# Interface review of a minibinder against YjcF

The target was the bacterial putative N-acetyltransferase YjcF.

Target sequence: MAVRIERDNFEDARYVRERVFVEEQGFENEFDETDAYPSTIHLTLYADGRLVGCARTFPDPDDPNVEGLTAPLAAVKDDAGARTCWVFGRLAVLPEARRGGFGTLLLAEAERVARERGAASMRLHAQCRAAGFYERAGYEQYGPVELDEHVEHVWMRKRL

Starting binder sequence: MKVEEFNFKLSENFTAQITLEEYDDGEKLLIIVIRDKKGDIVHFSTIDDPEKIEILEDLLKELQ

Co-folded model of the target and the binder:
């Protein structure tokens, strides 16, 4: 099959995130100010022309090993390459498209994009049920398990 | 889900990343991605046949 990844289609990323995180998983506070920052990259994946998934990655405003996100991210505009840690999240594949390897592909693309911008590391706040996926991709757990709304999460990190 | 990854330099111009995913119900998926020098994907395919995956998994482990 033919696959294509776009890097700035927030409308399509919003559609996937609404389907998966809001409608399927019940998150009430899915969208945040990070979505609108110029340095934020919204990945969308198309398989044979059909939108199948999305992810988000952006420069870490608080340096590698950050204890959390801070707003605003305006300081990471065109100089994002000076920051060596990036954040990954919002990885979602539409239910009808799962088990096609698309989550793996989106994560690999996010890591490639971050490296292009000078990143030396990446961190993410994984749903605990997904931690195994990230561990196999080379991420290690960092810090305590925390609730984000109704779902347990854990910070994970990888040297790129 | 379990994931194993195998990486190959096919030539000066192409690399392959082959990923084996195993889902909680025991189903497996082999994912084949070939990228050019720029990192652009020039090939994507999957194999979900259990007999083919078993043979390929053994071969991939021996090659690494």
């Amino acid at each position: 099959m033919a696959v294509r990844i776009e890097r700035d289609n927030f409308e399509d990323a919003r559609y996937v995130r609404e389907r998966v995180f809001v409608e399927e998983q019940g998150f009430e506070n899915e969208f945040d100010e990070t979505d609108a920052y110029p340095s934020t990259i919204h990945l969308t994946l198309y398989a044979d022309g059909r939108l199948v998934g999305c992810a988000r990655t952006f420069p870490d405003p608080d340096d590698p090993n950050v204890e959390g996100l801070t707003a605003p991210l305006a300081a990471v505009k065109d100089d994002a390459g000076a920051r060596t840690c990036w954040v990954f999240g919002r990885l979602a594949v539409l239910p009808e498209a799962r088990r096609g390897g698309f989550g793996t592909l989106l994560l690999a693309e996010a890591e490639r994009v971050a490296r292009e911008r000078g990143a030396a590391s990446m961190r993410l706040h994984a749903q605990c049920r997904a931690a195994g996926f990230y561990e196999r991709a080379g991420y290690e757990q960092y810090g305590p398990v925390e609730l984000d709304e109704h779902v347990e999460h854990v910070w994970m990190r990888k040297r790129l | 889900m379990k994931v194993e990854e195998f990486n190959f330099k096919l030539s000066e111009n192409f690399t392959a990343q082959i990923t084996l995913e195993e889902y909680d119900d025991g189903e497996k998926l082999l994912i084949i991605v070939i990228r050019d020098k720029k990192g652009d994907i020039v090939h994507f395919s999957t194999i979900d046949d259990p007999e083919k995956i078993e043979i390929l998994e053994d071969l991939l482990k021996e090659l690494q």

All structures and outcomes here are computed predictions, not measurements, and real binding may differ.

## The binder's third strand and its neighbours

The first variant, Lys38Phe, changed a binder loop residue whose backbone hydrogen-bonded to the target's Arg112. Predicted recognition of the target was about equal to that of the current lead, the starting design, which was kept. Phe38 only grazed Arg112, suggesting that the lost bond mattered little.

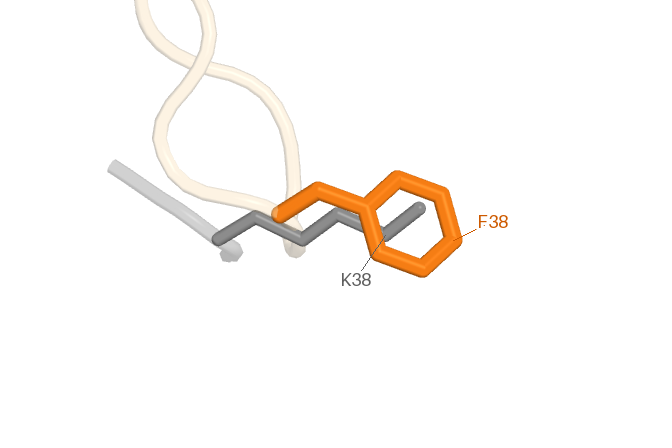
Lys38Phe, with no target residue near enough to draw; close-ups show old side chains in gray, new ones in orange and target residues in blue. In every panel, a dashed line is a polar contact in that particular model; the text follows the consensus of the predictions, so the two can differ.

Glu27Leu + Ile31Met altered the binder's third strand, where Glu27 formed a salt bridge with the target's Arg99 and Ile31 rested on Gly101. This variant was predicted to bind much like the current lead and was not kept. Leu27 hardly reached Arg99, while Met31 spread across Gly101, Thr104 and Leu105. The binder's Thr19 and Val33 lost their contacts, so gains and losses may have cancelled.

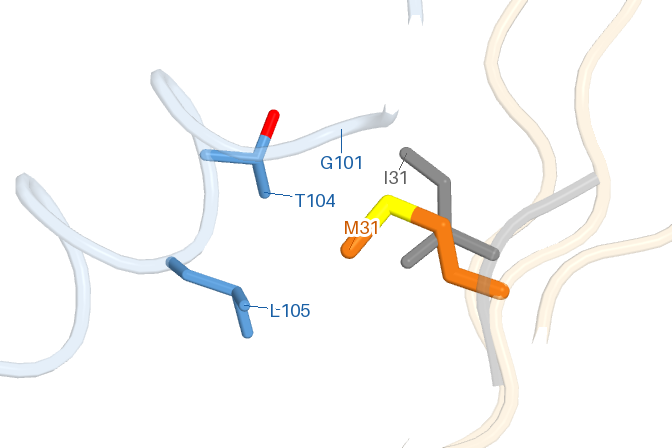
Ile31Met beside the target's Gly101, Thr104 and Leu105.

Ile41Val shortened a binder loop residue that lay against the target's Val3 and Leu105. The edit was likely a wash, and the lead stood. Val41 held Val3 but no longer reached Leu105, while the binder's Ile31 picked up Thr104. A slightly smaller hydrophobic group apparently sufficed.

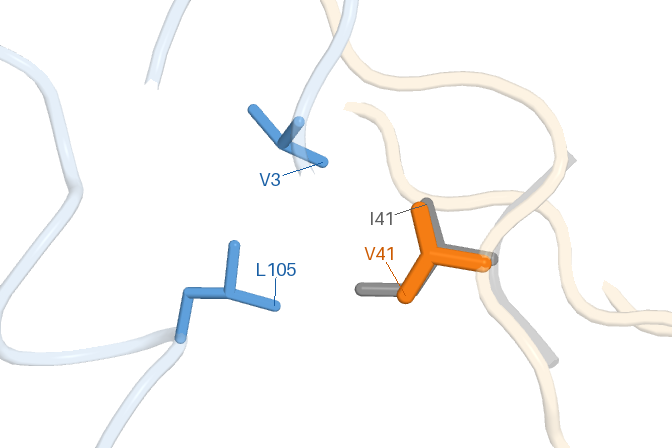
Ile41Val with the target's Val3 and Leu105.

Glu21Lys + Glu27Asp changed the binder's hydrogen-bond partner for Thr104 and one of its salt-bridge partners for Arg99. With these edits, recognition was expected to deteriorate sharply, and they were dropped. No reliable binding pose emerged. A positive lysine may have suited this arginine-bearing surface poorly, or the shorter aspartate may have fallen short of Arg99.

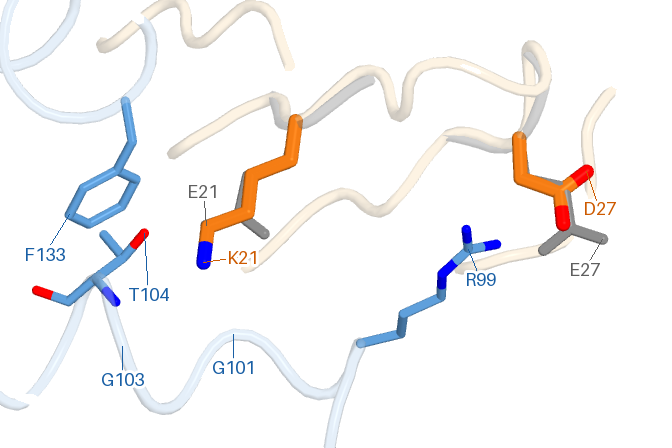
Glu21Lys + Glu27Asp laid onto the earlier design's pose, near the target's Arg99, Gly101, Thr104 and Phe133.

Tyr23Glu + Val33Leu replaced binder side chains that leaned on the target's Arg99 and Leu105, respectively. Predicted recognition was poorer than in the current lead, which stayed. The complex could not be modelled with confidence. Losing the ring beside Arg99 and crowding Leu105 were both plausible causes.

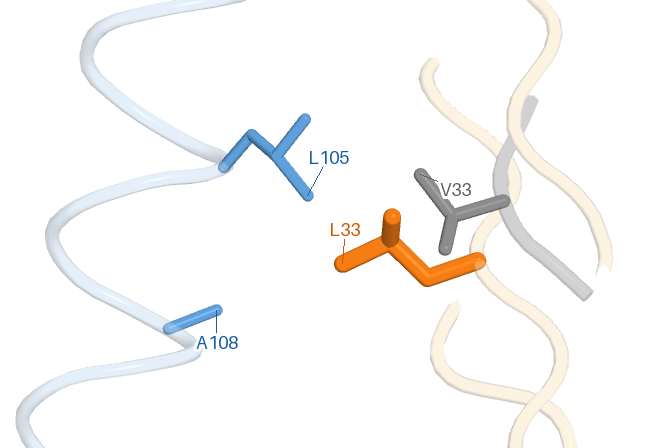
Val33Leu near the target's Leu105 and Ala108.

Lys38Arg returned to the binder residue whose backbone bonded to Arg112. The variant was computed to bind about as well as the current lead and was set aside. Arg38 kept the bond, although the binder's Val33 slipped off Leu105. With lysine, phenylalanine and arginine faring alike, this side chain seemed unimportant.

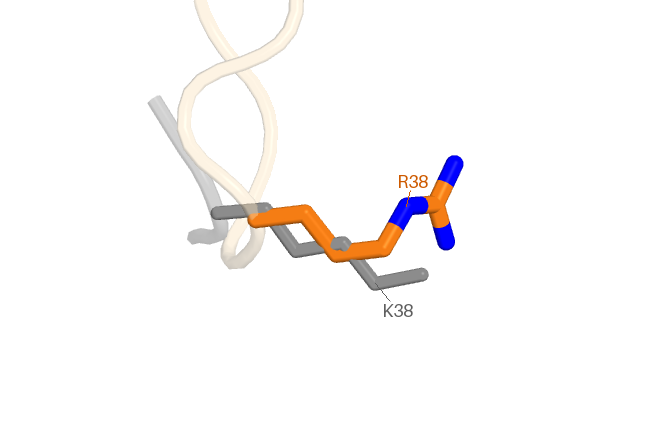
Lys38Arg, with no target residue within drawing range.

Leu29Ala + Ile31Val trimmed the binder residues covering the target's Gly100 and Gly101. The pair was likely a setback and was discarded. The prediction settled on no dependable pose. Glycines have no side chain to offer, so the binder probably had to supply the bulk to close this part of the interface.

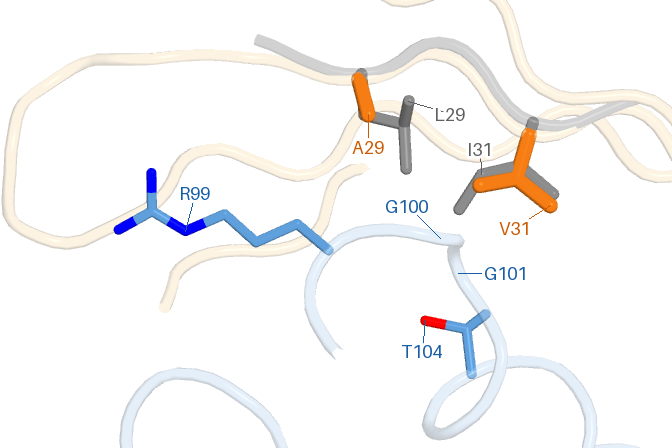
Leu29Ala + Ile31Val opposite the target's Arg99, Gly100, Gly101 and Thr104.

## Across the Thr104 helix and the glycine loop

Gln17Met + Asp40Glu changed a residue on the binder's second strand that brushed the target's Ala108 and a loop residue with no lasting target contact. Recognition was expected to improve, and the variant became the current lead. Met17 settled against Ala108, the binder's Ile31 gained Thr104, and Glu40 still had no steady partner. Added hydrophobic packing may have helped, though neither edit was tested alone.

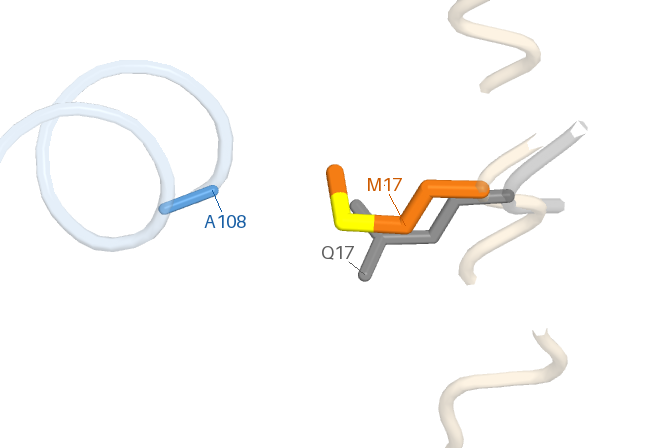
Gln17Met next to the target's Ala108.

Glu21Asp shortened the binder acid that hydrogen-bonded to the target's Thr104. Predicted recognition improved over the current lead, and the edit was carried forward. Asp21 kept the hydrogen bond and also packed against the threonine. With one methylene fewer, it probably held the same charge in a snugger, less flexible arrangement.

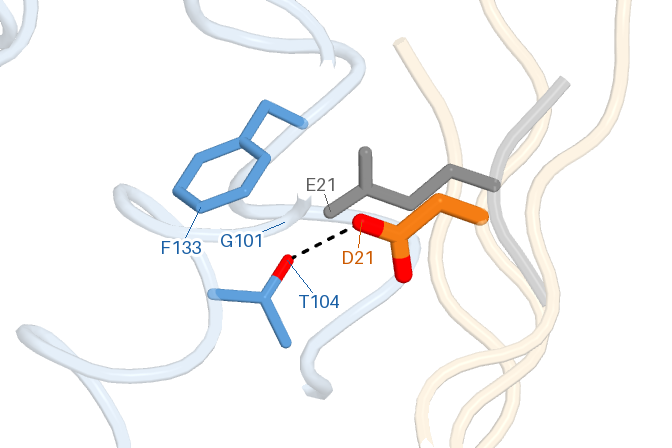
Glu21Asp among the target's Gly101, Thr104 and Phe133.

Leu29Met + Ile31Lys changed the binder's cover over Gly100, and over Gly101 and Thr104, respectively. The variant was predicted to be a far weaker binder than the current lead and was rejected. It had no trustworthy pose. Burying a lysine charge was the likelier problem, although the flexible methionine may have contributed.

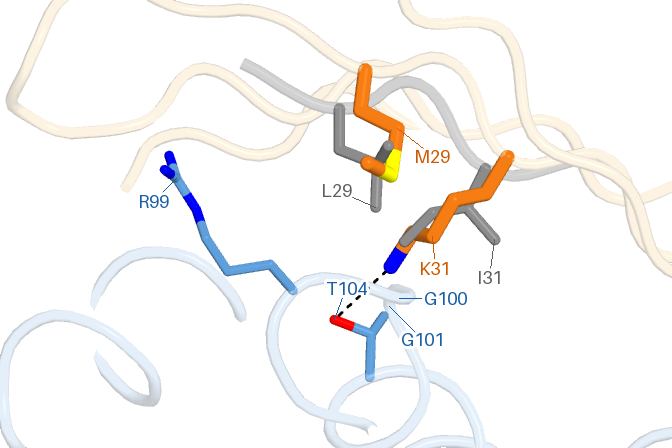
Leu29Met + Ile31Lys facing the target's Arg99, Gly100, Gly101 and Thr104.

Met1Phe + Leu29Lys altered the binder's first residue, by then only skimming the target's Arg136, and the leucine on Gly100. These edits were likely a step backward and were not kept. Phe1 found no steady partner. Lys29 lay along Arg99 and hydrogen-bonded to its backbone, as did the binder's Tyr23, but Ile31 lost Thor-facing packing on Thr104. The new bonds may not have repaid the lost hydrophobic cover and the pairing of like charges.

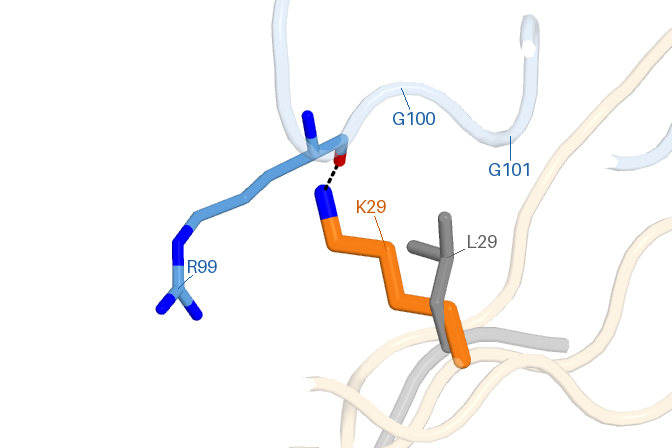
Leu29Lys by the target's Arg99, Gly100 and Gly101.

Met17Gln + Leu29Phe undid the binder's methionine on Ala108 and enlarged the leucine on Gly100. Recognition was expected to improve, and this variant took over as the current lead. Gln17 made no steady contact, while Phe29 lay on Gly101. The binder's Lys2 gained a hydrogen bond to the backbone of Glu135, its Tyr23 gained one to the backbone of Arg99, and its Val3 met Ala137. Its Thr19, Ile31 and Val33 left Thr104, Gly101 and Leu105, respectively. A flat ring on exposed glycine backbone may have reseated the binder, though the two edits shared the result.

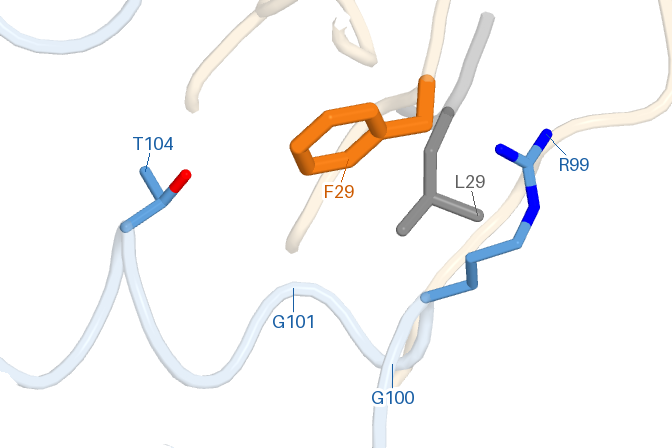
Leu29Phe against the target's Arg99, Gly100, Gly101 and Thr104.

## The Arg136 side and the patch around Phe102

Gln17Met + Asp21Glu changed the binder's unengaged glutamine and an aspartate that now both hydrogen-bonded to Thr104 and formed a salt bridge with Arg136. Predicted recognition was far poorer than in the current lead, which was retained. Neither new residue held a target contact. The pose shifted, pulling the binder's Lys2 and Val3 from Glu135, Arg136 and Ala137. A new salt bridge from its Glu40 to Arg112 evidently did not compensate.

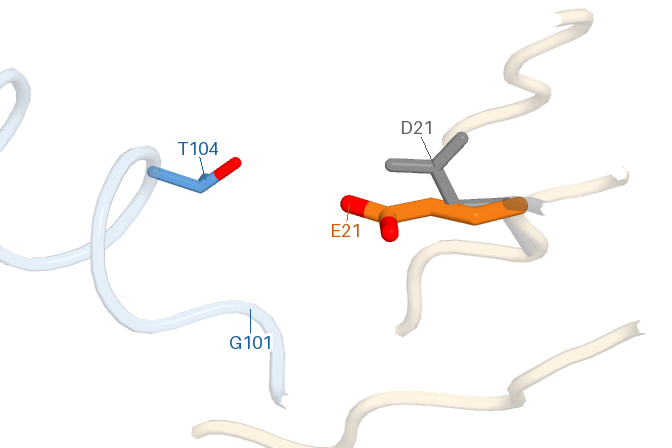
Asp21Glu near the target's Gly101 and Thr104, with the old binder laid onto the new pose.

Glu5Ile + Phe44Tyr changed a binder residue without steady contacts and the ring nestled among the target's Met1, Val3, Phe102 and Leu105. Phe44 also made a backbone-to-backbone hydrogen bond with that Met1. The variant was modelled as a much weaker binder than the current lead and was dropped. Ile5 just grazed Arg136 and Ala137. Tyr44 kept the packing and bonded to the Gly100 backbone, but lost the Met1 hydrogen bond. The pose moved and the binder's Lys2 and Val3 lost contacts, perhaps because the added hydroxyl needed room.

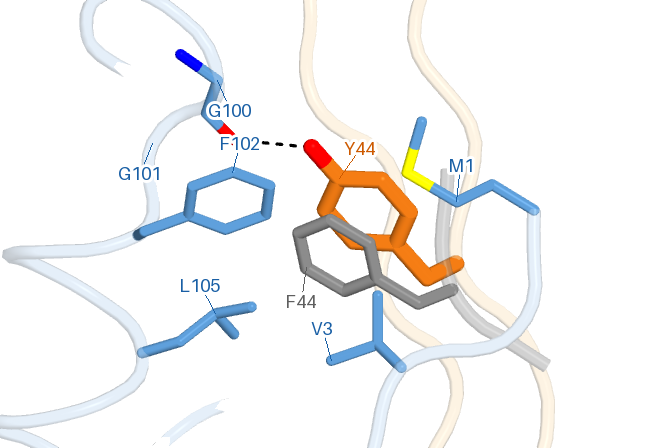
Phe44Tyr among the target's Met1, Val3, Gly100, Gly101, Phe102 and Leu105.

Phe29Leu + Phe44Tyr changed the binder's ring on Gly101 and its ring in the Phe102 patch. The combination was likely a setback, so the lead stood. Leu29 returned to Gly100. Tyr44 kept the old contacts and added hydrogen bonds to both glycine backbones, but the binder lost its Lys2 bond to Glu135, its Asp21 bridge to Arg136 and its Ile31 packing on Leu105. Both tyrosine variants thus gained local bonds while loosening the Arg136 side, though neither isolated the tyrosine.

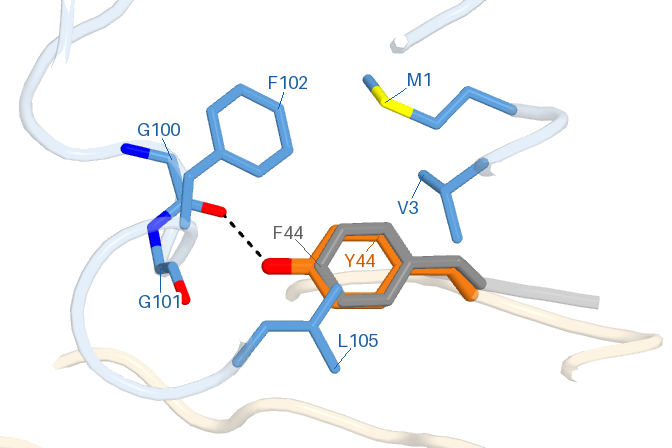
Phe44Tyr with the target's Gly100 and Gly101 and the neighbouring Met1, Val3, Phe102 and Leu105.

Asp21Glu, this time alone, lengthened the binder acid linking the target's Thr104 and Arg136. Recognition was expected to deteriorate severely, and the aspartate stayed. Glu21 held neither partner, the pose shifted, and the binder's Lys2 and Val3 again came away. This edit could therefore account for the earlier decline with Gln17Met + Asp21Glu. Glutamate had reached Thr104 in the starting design but seemed too long for the current arrangement.

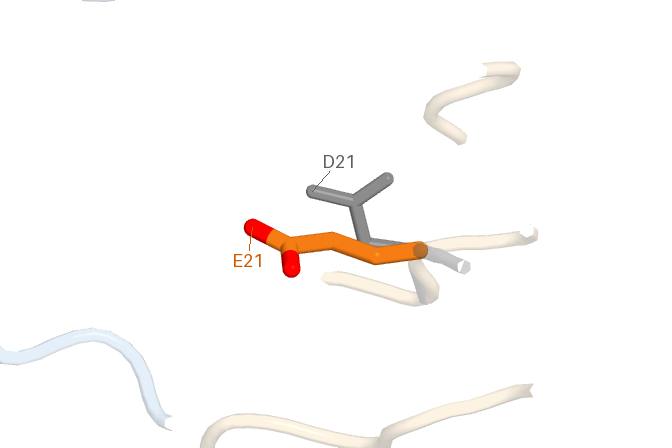
Asp21Glu with the old binder laid onto the new pose and no target residue close enough to show.

## The edges of the glycine loop

Tyr23Glu removed a binder ring that lay against the target's Arg99 and hydrogen-bonded to its backbone. Predicted recognition fell far below that of the current lead, and the edit was rejected. Glu23 still touched Arg99 but formed neither that bond nor a salt bridge. The binder's Phe29, Ile31 and Thr46 lost their hold on Gly101, Leu105 and Gly100, respectively. The tyrosine probably steadied this whole region in a way that an opposite charge could not.

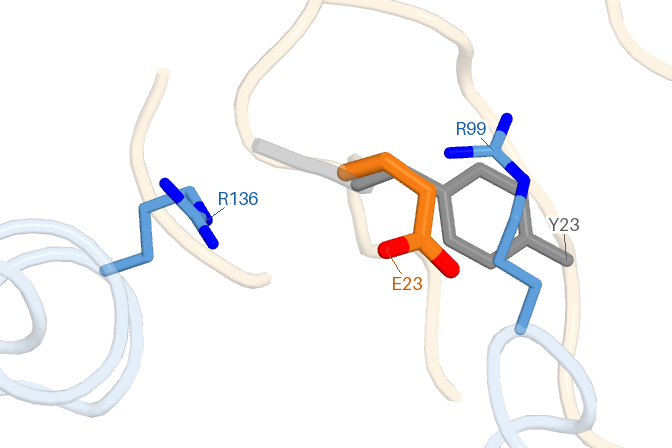
Tyr23Glu with the target's Arg99 and Arg136.

Tyr23Leu + Phe44Leu replaced the binder's ring on Arg99 and its ring among the target's Met1, Val3, Phe102 and Leu105. The variant was predicted to bind far more weakly than the current lead and was discarded. No convincing pose was found. Leucine kept the hydrophobic character but lacked the broad flat face and, at position 23, the hydroxyl. Either substitution could have been responsible.

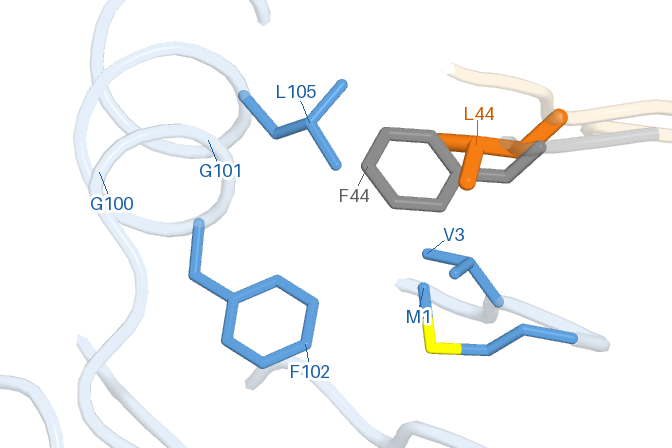
Phe44Leu within the target's Met1, Val3, Phe102 and Leu105 patch.

Phe29Leu + Ile41Asn changed the binder's contacts with the target's Gly101 and Val3. The pair was likely a major setback and was not adopted. The binder's placement became uncertain. Valine had been tolerated at position 41, so a polar amide against Val3 was a plausible cause, possibly compounded by losing the ring at 29.

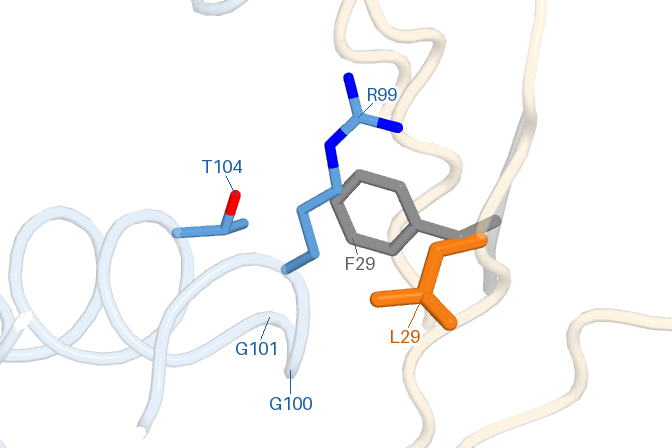
Phe29Leu over the target's Arg99, Gly100, Gly101 and Thr104.

## What the target asks of a binder

The best design came from Met17Gln + Leu29Phe and differed from the start by Glu21Asp + Leu29Phe + Asp40Glu. It was predicted to bind far better than the starting design, with a confidently modelled interface.

Final binder sequence: MKVEEFNFKLSENFTAQITLDEYDDGEKFLIIVIRDKKGEIVHFSTIDDPEKIEILEDLLKELQ

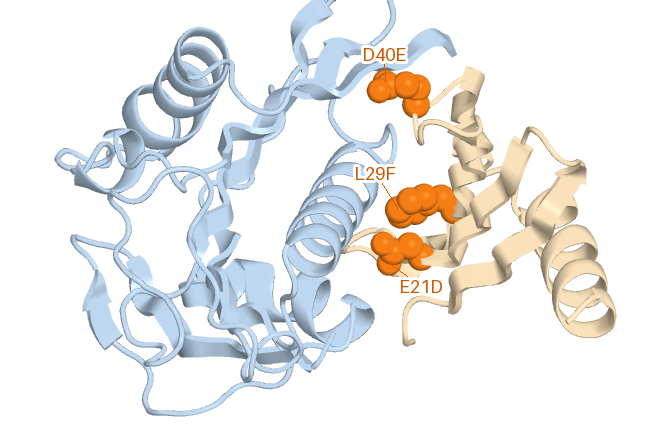
The whole final complex, with the target in pale blue, the binder in pale orange and side chains that differ from the start as orange spheres.

The predictions most clearly favored two binder residues, each supported by single edits: a short aspartate at 21, linking the target's Thr104 and Arg136, and tyrosine at 23, lying along Arg99 and bonding to its backbone. On the evidence of paired edits, they also favored phenylalanine at 29 over Gly101, a sizeable hydrophobic residue at 31 against Thr104 and Leu105, and phenylalanine at 44 among the target's Met1, Val3, Phe102 and Leu105. Position 41 accepted isoleucine or valine against the target's Val3, while 38 tolerated varied side chains.

Around this core, the modelled binder paired Asp24 with Arg136, Asp25 and Glu27 with Arg99, and Arg35 with Glu109, though these bridges were not tested individually. Its Lys2 and Val3 held the target's Glu135 to Ala137 stretch, a grip that weakened in several poorer variants.

The predictions argued against glutamate at binder positions 21 and 23 and, less directly, against lysine at 21, 29 or 31, small residues over the glycines, a polar residue at 41, and tyrosine or leucine at 44. They favored close hydrophobic packing with precisely placed polar groups over extra hydrogen bonds that came at the cost of contacts elsewhere.